Interviewer: The target is an Rgg/GadR/MutR family transcriptional regulator from Lactococcus.

Target sequence: MIYKKYGEVFKKLRLQHHLLLSDFERVGLSKSTLSYFENGKSMISLDKLDLALQEMHTTFRSYMLMINNDEEDYWLSQFKEIEKAYFSNNQKNLQDIYMKNVKYDMEENQVIALSAKACYTKLSTDKIKYIENKLKSYQVWHSYEMYILVNTLEE

Starting binder sequence: GLTGEEKKIFKELQRLTAKLQIDPDNFSKNLAELRKFVKDNPTAQLIFRRPLAKDPAAFIVPR

Backbone model:
């Protein structure tokens, strides 16, 4: 049952492209294997899924958006709200984002809170150092780390 | 798009941000350099924060 969403979205895409289960045999997915996946009875390997999506001109990003019903990760939605509030000079909304997140001990909430606060006031030396140490600790950077950096550059 | 001057600022932001990722032994020094560039170039903050400038691929060091 945990796999139902992945298979359901794949089946929807396949039918929208007017493709048969057997049309995916050329990427190494048997008809029975794909049927089990689509019905939520098993998962398939990531490499096979990627190849199958390419046959339908569908990116992993688009597929995952469909699976998540276009719902974004919490940290991404929060950083987008910070950006919107920053460009509209909405200091109250920045303060609300800070207050919402600062009460939770999780690193994600703490860095979001400080990123919002940095947009409307100066962070204390201790908080600046906390952010620096977190950024320094990240070995591989993606958009998450970039959002933290951009909001804490101290105008 | 970006003007010629904005493209130069964008390119410098990419370079300075990449240094944070590829030279971690000098992280604090490289971060100070990036912060000074942003302070000295007020347009840099807007370019960094605009949706186009926040394209993750534009600022992430390739593997």
């Amino acid at each position: 049952m945990i796999y139902k969403k992945y298979g359901e979205v794949f089946k929807k895409l396949r039918l929208q492209h007017h493709l048969l289960l057997s049309d995916f045999e050329r990427v190494g997915l048997s008809k029975s294997t794909l049927s089990y996946f689509e019905n939520g009875k098993s998962m398939i390997s990531l490499d096979k899924l990627d190849l199958a999506l390419q046959e339908m001109h569908t990116t992993f990003r688009s597929y995952m958006l469909m699976i998540n019903n276009d719902e974004e990760d919490y940290w991404l939605s929060q950083f987008k709200e910070i950006e919107k509030a920053y460009f509209s000079n909405n200091q109250k909304n920045l303060q609300d984002i800070y207050m919402k997140n600062v009460k939770y001990d999780m690193e994600e909430n703490q860095v979001i809170a400080l990123s919002a606060k940095a947009c409307y006031t100066k962070l204390s030396t201790d908080k600046i150092k906390y952010i620096e140490n977190k950024l320094k600790s990240y070995q591989v950077w993606h958009s998450y780390e970039m959002y933290i950096l951009v909001n804490t550059l101290e105008e | 798009g970006l003007t010629g001057e904005e493209k130069k600022i964008f390119k410098e932001l990419q370079r300075l941000t990449a240094k944070l990722q590829i030279d971690p032994d000098n992280f604090s020094k490289n971060l100070a350099e990036l912060r000074k560039f942003v302070k000295d170039n007020p347009t840099a903050q807007l370019i960094f924060r605009r949706p186009l400038a926040k394209d993750p691929a534009a600022f992430i060091v390739p593997r």

All structures and binding effects here are computed predictions, not laboratory measurements.

What happens in the first round, with Arg50→Ile + Ala53→Tyr in the binder's third helix?

Designer: Arg50 only grazes the target's Glu83 and Phe87, and Ala53 has no lasting contact. The pair gives a predicted gain and becomes the incumbent, the design that new substitutions are made on and compared with. Ile50 rests against target Phe87, while Tyr53 meets Phe79, Glu83 and Tyr147 and hydrogen-bonds to the Phe79 backbone. Covering this aromatic patch probably helps, though neither substitution can take the credit alone.

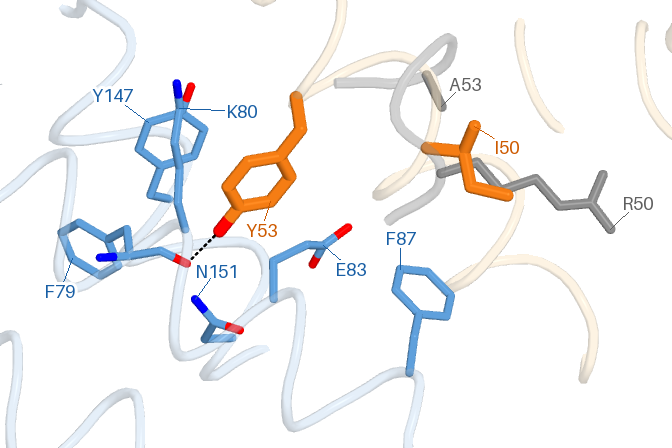
Arg50→Ile + Ala53→Tyr near target Phe79, Glu83, Phe87 and Tyr147, with old side chains in gray overlaid on the new pose, new ones in orange and target residues in blue. The close-ups each come from a single predicted structure, whose polar contacts are dashed; some don't hold up in repeat predictions, and the text doesn't count them.

Interviewer: What about Val38→Tyr + Arg49→Val?

Designer: Val38, in the second helix, brushes target Leu153. Arg49, in the third, touches the target's Tyr86, Phe87 and Val150, forms a salt bridge with Glu83 and hydrogen-bonds to Asn151. The modelled interaction gets much weaker, so the incumbent stays. Tyr38 reaches target Leu153 and Glu154, but Val49 keeps only Phe87 and Val150. Losing arginine's reach and polar bonds may outweigh the added contacts.

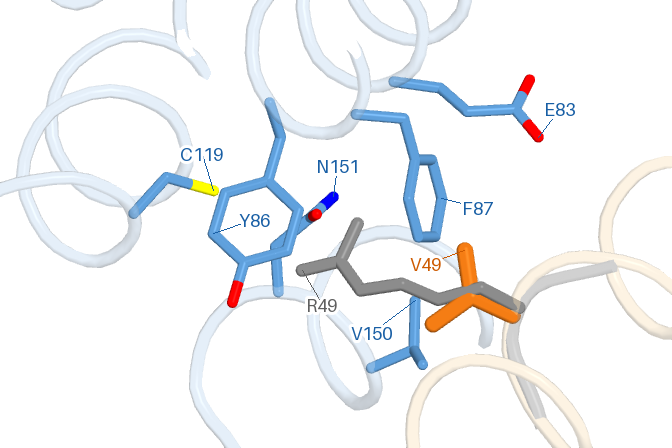
Arg49→Val among target Glu83, Tyr86, Phe87, Val150 and Asn151.

Interviewer: And Leu46→Ile + Arg49→Phe?

Designer: Leu46 lies against target Phe87, one helical turn from Arg49 and its polar bonds. This is a large predicted loss and is dropped. Ile46 still meets Phe87, and Phe49 touches the target's Phe87, Val150 and Asn151, but without the salt bridge or hydrogen bond. Hydrophobic bulk seems a poor replacement for this arginine, although both rounds include a second substitution.

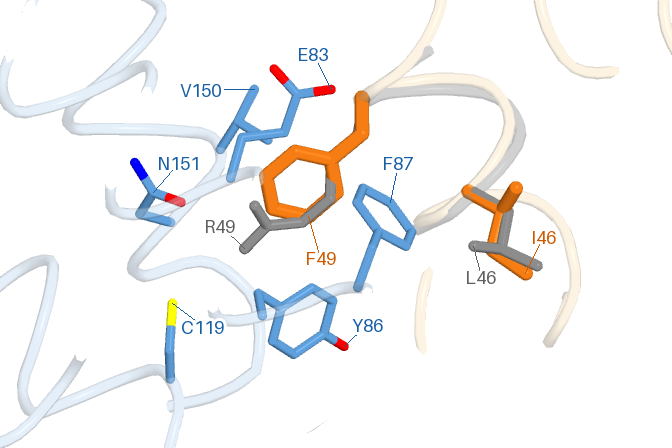
Leu46→Ile + Arg49→Phe near target Glu83, Phe87 and Asn151.

Interviewer: How does Leu31→Asn fare?

Designer: Leu31, in the second helix, contacts target Glu132. The substitution is predicted to be harmless, but brings no advantage and is not kept. Asn31 only skims the target's Glu132 and Leu149, which suggests that the leucine contact contributes little.

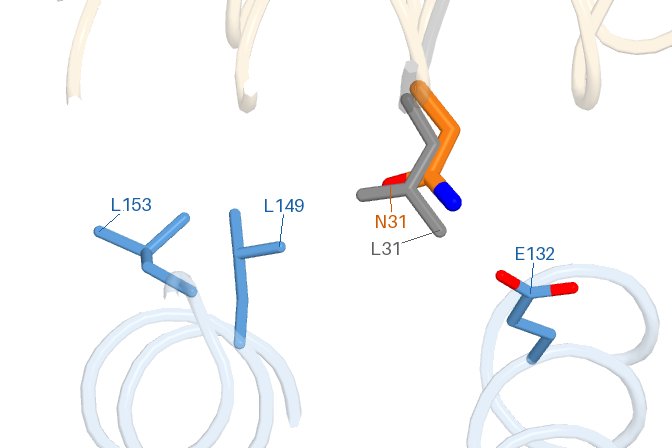
Leu31→Asn beside target Glu132, Leu149 and Leu153.

Interviewer: What does Thr17→Met do?

Designer: Thr17, in the first helix, sits against target Met146. Methionine is expected to reduce affinity, so threonine stays. Met17 touches both Met146 and Leu149 on the target, while the binder's Phe48 loses its contact with Met146. The longer side chain may crowd this part of the interface, so an extra contact need not be a benefit.

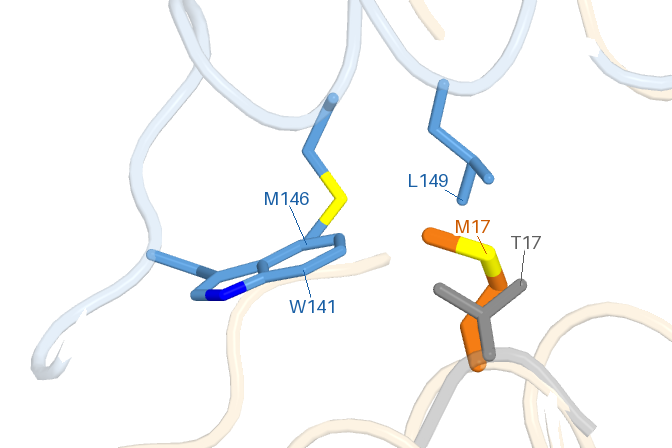
Thr17→Met with target Trp141, Met146 and Leu149.

Interviewer: And Ala57→Gln, in the loop after the third helix?

Designer: Ala57 makes no persistent contact with the target. The modelled interaction gets stronger, and Gln57 joins Ile50 and Tyr53 in the incumbent. Glutamine makes no persistent contact either, so the contacts do not explain the result.

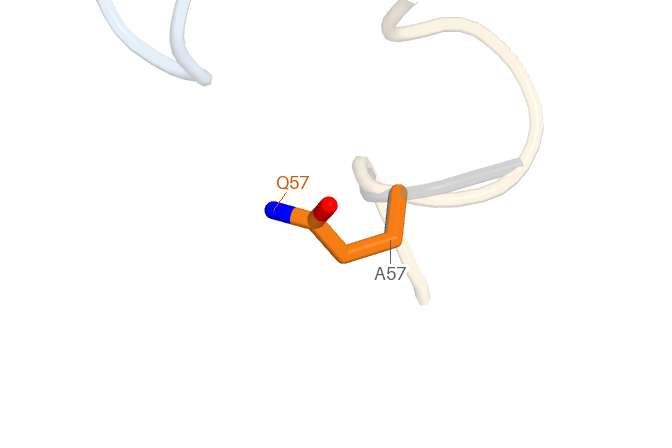
Ala57→Gln, with no target residue near enough to draw.

Interviewer: What comes of Thr17→Asn + Tyr53→Ile?

Designer: Thr17 touches target Met146, and Tyr53 spans target Phe79, Glu83 and Tyr147. The pair is predicted to be very harmful and is set aside. Asn17 makes only faint contacts. Ile53 meets target Glu83 and Phe87 but gives up Tyr147 and the hydrogen bond to Phe79. The salt bridge from binder Arg35 to target Glu132 also disappears. Any of these losses could contribute.

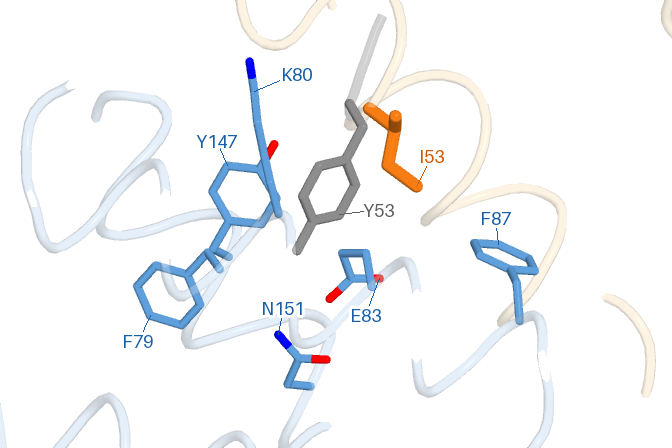
Tyr53→Ile near target Phe79, Glu83, Phe87 and Tyr147.

Interviewer: How about Gln45→Arg?

Designer: Gln45, in the third helix, hydrogen-bonds to the target's Glu154 and to the backbone of Val150. The result is a predicted loss, and glutamine remains. Arg45 forms a salt bridge with Glu154 and a hydrogen bond to target Tyr86, but the backbone bond is gone. Glutamine's length may place its amide just where that backbone needs it, a fit that charge pairing does not replace.

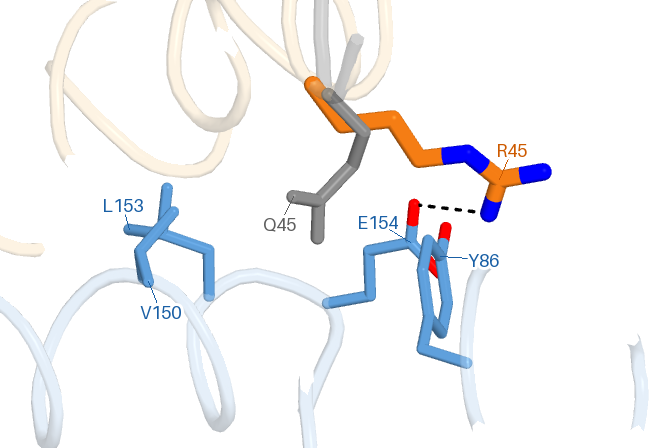
Gln45→Arg among target Tyr86, Val150 and Glu154.

Interviewer: What happens with Phe27→Trp + Gln45→Pro?

Designer: Phe27, in the second helix, nestles against target Leu135, Lys136 and Trp141, while Gln45 makes the hydrogen bonds just described. Together the substitutions are expected to reduce affinity, and neither is kept. Trp27 retains the same partners, whereas Pro45 merely grazes target Tyr86. Proline's inability to donate a hydrogen bond is a plausible cause, though the larger ring at position 27 may also matter.

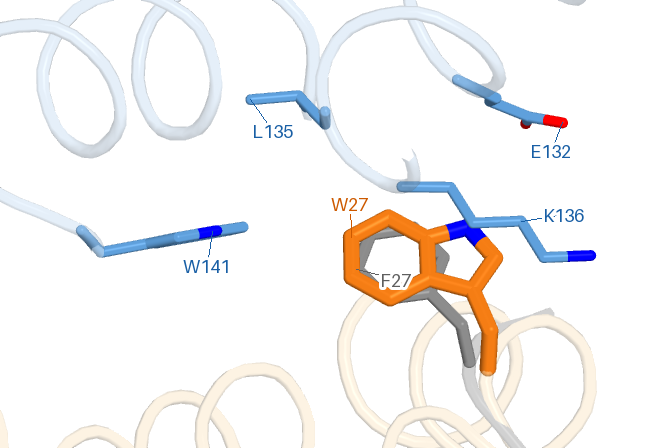
Phe27→Trp beside target Leu135, Lys136 and Trp141.

Interviewer: And Gln45→Asn + Tyr53→Ser?

Designer: Gln45 bonds to target Val150 and Glu154, and Tyr53 to target Phe79. The modelled interaction gets weaker, leaving the incumbent in place. Asn45 hydrogen-bonds to the target's Tyr86 and Glu154 but misses the Val150 backbone, and Ser53 hardly reaches Glu83 and Tyr147. Both replacements are polar, but they are probably too short to make the original backbone bonds.

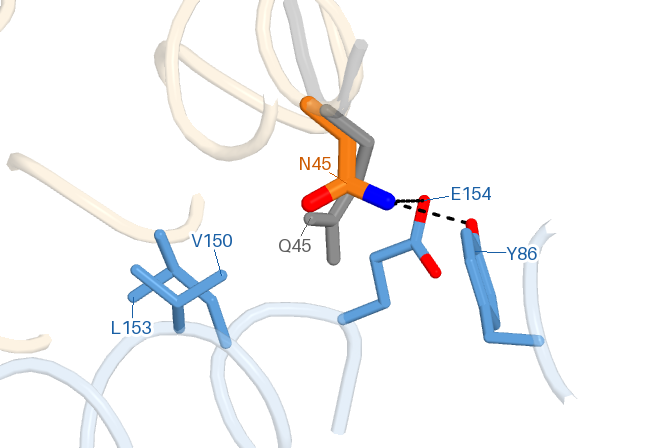
Gln45→Asn with target Tyr86, Val150 and Glu154.

Interviewer: What if the pair is Gln45→Asn + Tyr53→Met?

Designer: The starting contacts are the same, including the bonds to the target backbone at Val150 and Phe79. This too is predicted to be harmful and is dropped. Asn45 bonds to target Tyr86 and touches Glu154, while Met53 lies along target Lys80, Glu83 and Tyr147. Methionine covers more surface than serine, yet both backbone bonds are again missing, which may account for the loss.

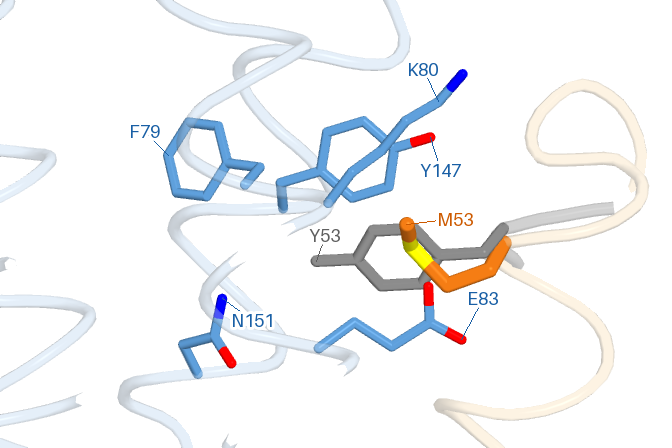
Tyr53→Met near target Phe79, Lys80, Glu83 and Tyr147.

Interviewer: What is the effect of Thr17→Ser?

Designer: Thr17 leans on target Met146. Predicted affinity is essentially unchanged, and the incumbent keeps threonine. Ser17 has only glancing contact with the target's Met146 and Leu149. Taken with the methionine result, this suggests that the position tolerates a smaller side chain more readily than a larger one.

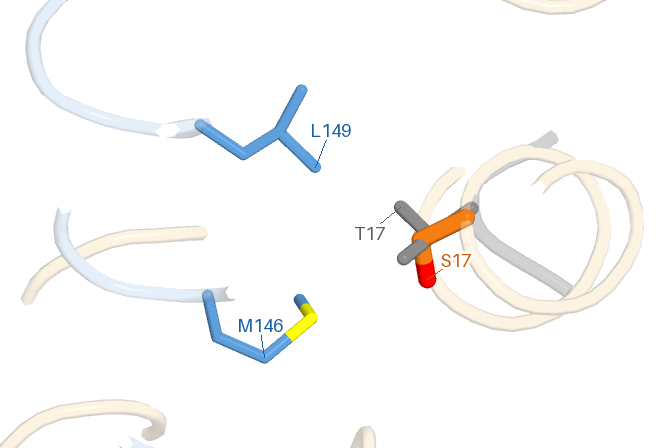
Thr17→Ser beside target Met146 and Leu149.

Interviewer: How does Phe27→Leu + Leu34→Trp turn out?

Designer: Both sit in the second helix, Phe27 against target Leu135, Lys136 and Trp141, and Leu34 against target Leu149 and Leu153. There is a large predicted loss, and the pair is discarded. The binder cannot be placed reliably on the target, so its new contacts are unknown. Shrinking one hydrophobic side chain while enlarging another might spoil the fit of the helix, but that is conjecture.

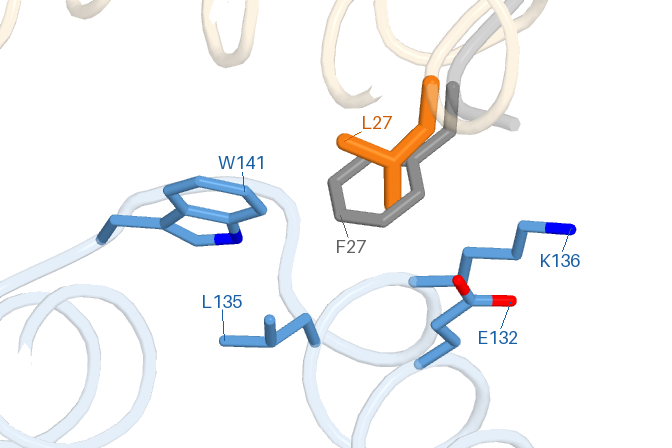
Phe27→Leu with target Leu135, Lys136 and Trp141.

Interviewer: What about Phe48→His + Leu52→Lys, in the third helix?

Designer: Phe48 contacts target Met146, Val150 and Leu153, and Leu52 contacts Met146, Tyr147 and Val150. The pair is expected to reduce affinity sharply and is not adopted. His48 touches target Val150, Leu153 and Glu154, but Lys52 has no stable partner. Binder Arg35 also loses its salt bridge, and Gln45 its backbone bond. This largely nonpolar surface probably suits polar replacements poorly, since burying a charge such as lysine's is costly.

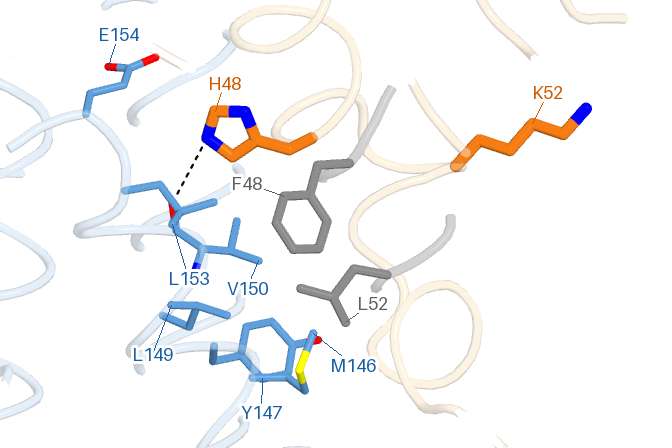
Phe48→His + Leu52→Lys near target Met146, Tyr147, Val150 and Leu153.

Interviewer: And Pro51→Gln?

Designer: Pro51 lies in the third helix without a regular target contact. The substitution is predicted to be helpful and enters the incumbent. Gln51 has no regular contact either, though binder Phe48 shifts from target Met146 to Leu149. The contacts offer no clear explanation. Proline lacks the backbone hydrogen used in helical bonding, so replacing it may steady the helix.

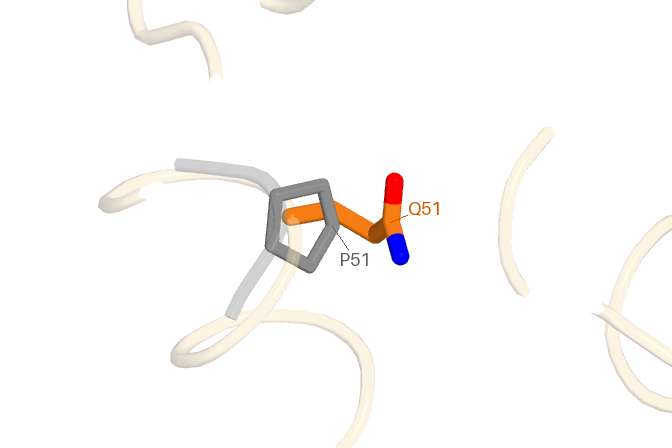
Pro51→Gln, with no target residue within drawing range.

Interviewer: What follows from Phe59→Ile + Ile60→Ser?

Designer: In the binder's terminal loop, Phe59 rests on target Met146, and Ile60 on target His142 and Ser143. The modelled interaction gets far weaker, so both original residues stay. Ile59 still touches Met146, but Ser60 loses the old partners and only brushes the target's Trp141 and Met146. The loop probably needs more hydrophobic surface than this pair offers.

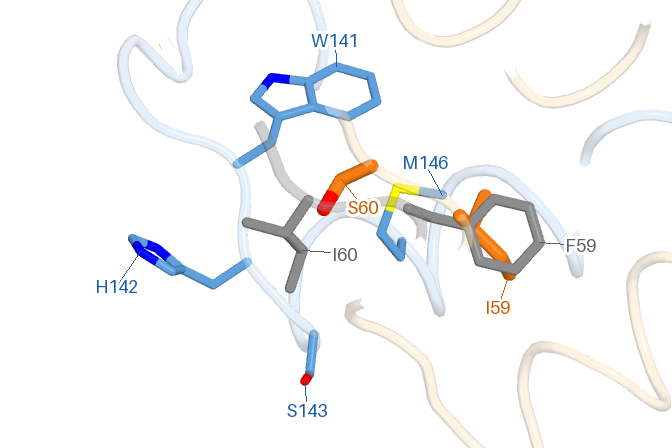
Phe59→Ile + Ile60→Ser among target Trp141, His142, Ser143 and Met146.

Interviewer: What about Phe59→Val alone?

Designer: Phe59's partner is again target Met146. This single substitution brings a large predicted loss and is rejected. Val59 still contacts Met146, so simply touching it seems insufficient. A broad aromatic ring can lie against methionine's sulfur in a way that valine or isoleucine cannot, which could also explain much of the previous round.

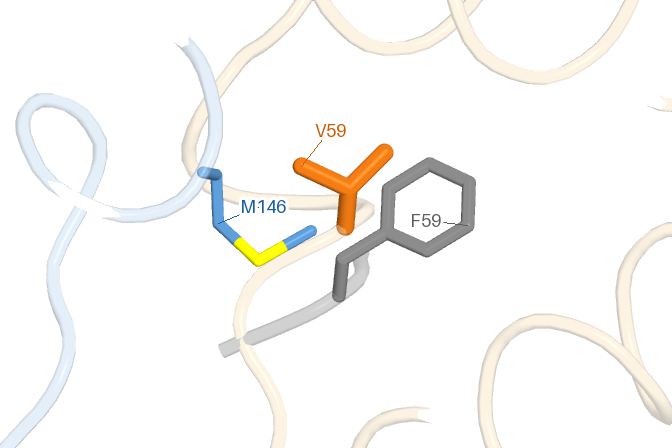
Phe59→Val beside target Met146.

Interviewer: How does Leu52→Met compare with the incumbent?

Designer: Leu52 sits against target Met146, Tyr147 and Val150. The change is predicted to be neutral, so leucine is retained. Met52 keeps the same partners, although binder Arg35 loses its hydrogen bond to the backbone of target Thr152. Another nonpolar side chain of similar size apparently serves about as well.

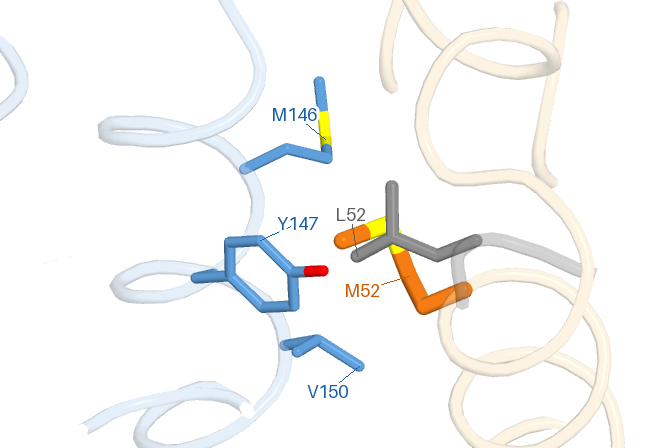
Leu52→Met with target Met146, Tyr147 and Val150.

Interviewer: And Leu20→Lys + Gln21→Lys, in the first helix?

Designer: Both residues contact target Trp141, and Leu20 also meets Leu149. The pair is predicted to be very harmful, and the incumbent stands. Lys20 keeps Trp141 but loses Leu149, while Lys21 only skims the target's Gln139 and Trp141. Binder Arg63 also loses touch with target Val140. Adjacent positive charges probably suit this hydrophobic patch poorly, though their separate effects are unknown.

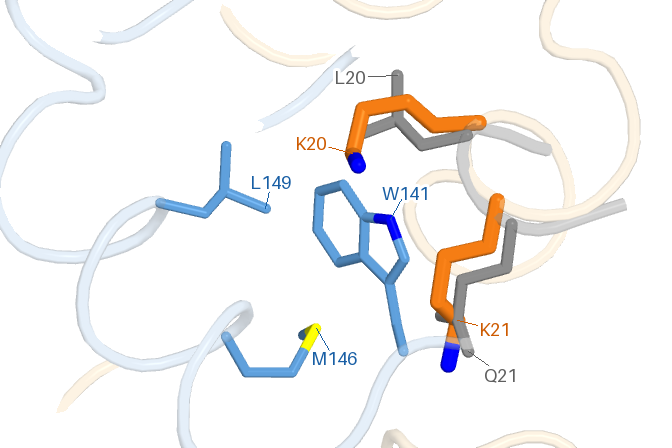
Leu20→Lys + Gln21→Lys near target Trp141, Met146 and Leu149.

Interviewer: Which design comes out best overall?

Designer: The one carrying Arg50→Ile + Pro51→Gln + Ala53→Tyr + Ala57→Gln. Together these are expected to enhance affinity greatly over the starting binder, and the interface is modelled with confidence.

Final binder sequence: GLTGEEKKIFKELQRLTAKLQIDPDNFSKNLAELRKFVKDNPTAQLIFRIQLYKDPQAFIVPR

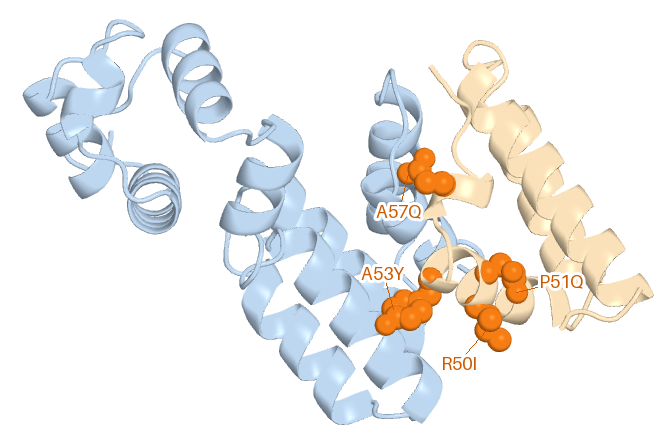
The whole final complex, with the target in pale blue, the binder in pale orange and the side chains that differ from the start as orange spheres.

Interviewer: So what does this target want from a binder?

Designer: The predictions favor hydrophobic cover over the target's stretch from Trp141 to Leu153, supplied by binder Leu20, Phe27, Leu34, Phe48, Leu52, Phe59 and Ile60. The case for an aromatic ring is clearest at position 59, while position 52 accepts leucine or methionine. Evidence for the others comes from paired substitutions.

They also favor well-placed polar groups around that core: binder Gln45 reaching the backbone of target Val150, and binder Arg49 engaging target Glu83 and Asn151. Binder Ile50 and Tyr53 are favored as a pair near target Phe87 and Phe79, although Tyr53 is not among the final model's main contacts. Glutamine is preferred at binder positions 51 and 57 despite making no lasting contact, and positions 17 and 31 tolerate serine and asparagine, respectively.

The predictions argue against putting charges on the hydrophobic face, lengthening residue 17, shrinking Phe59, making Arg49 nonpolar, or trading hydrogen bonds to the target's backbone for other contacts.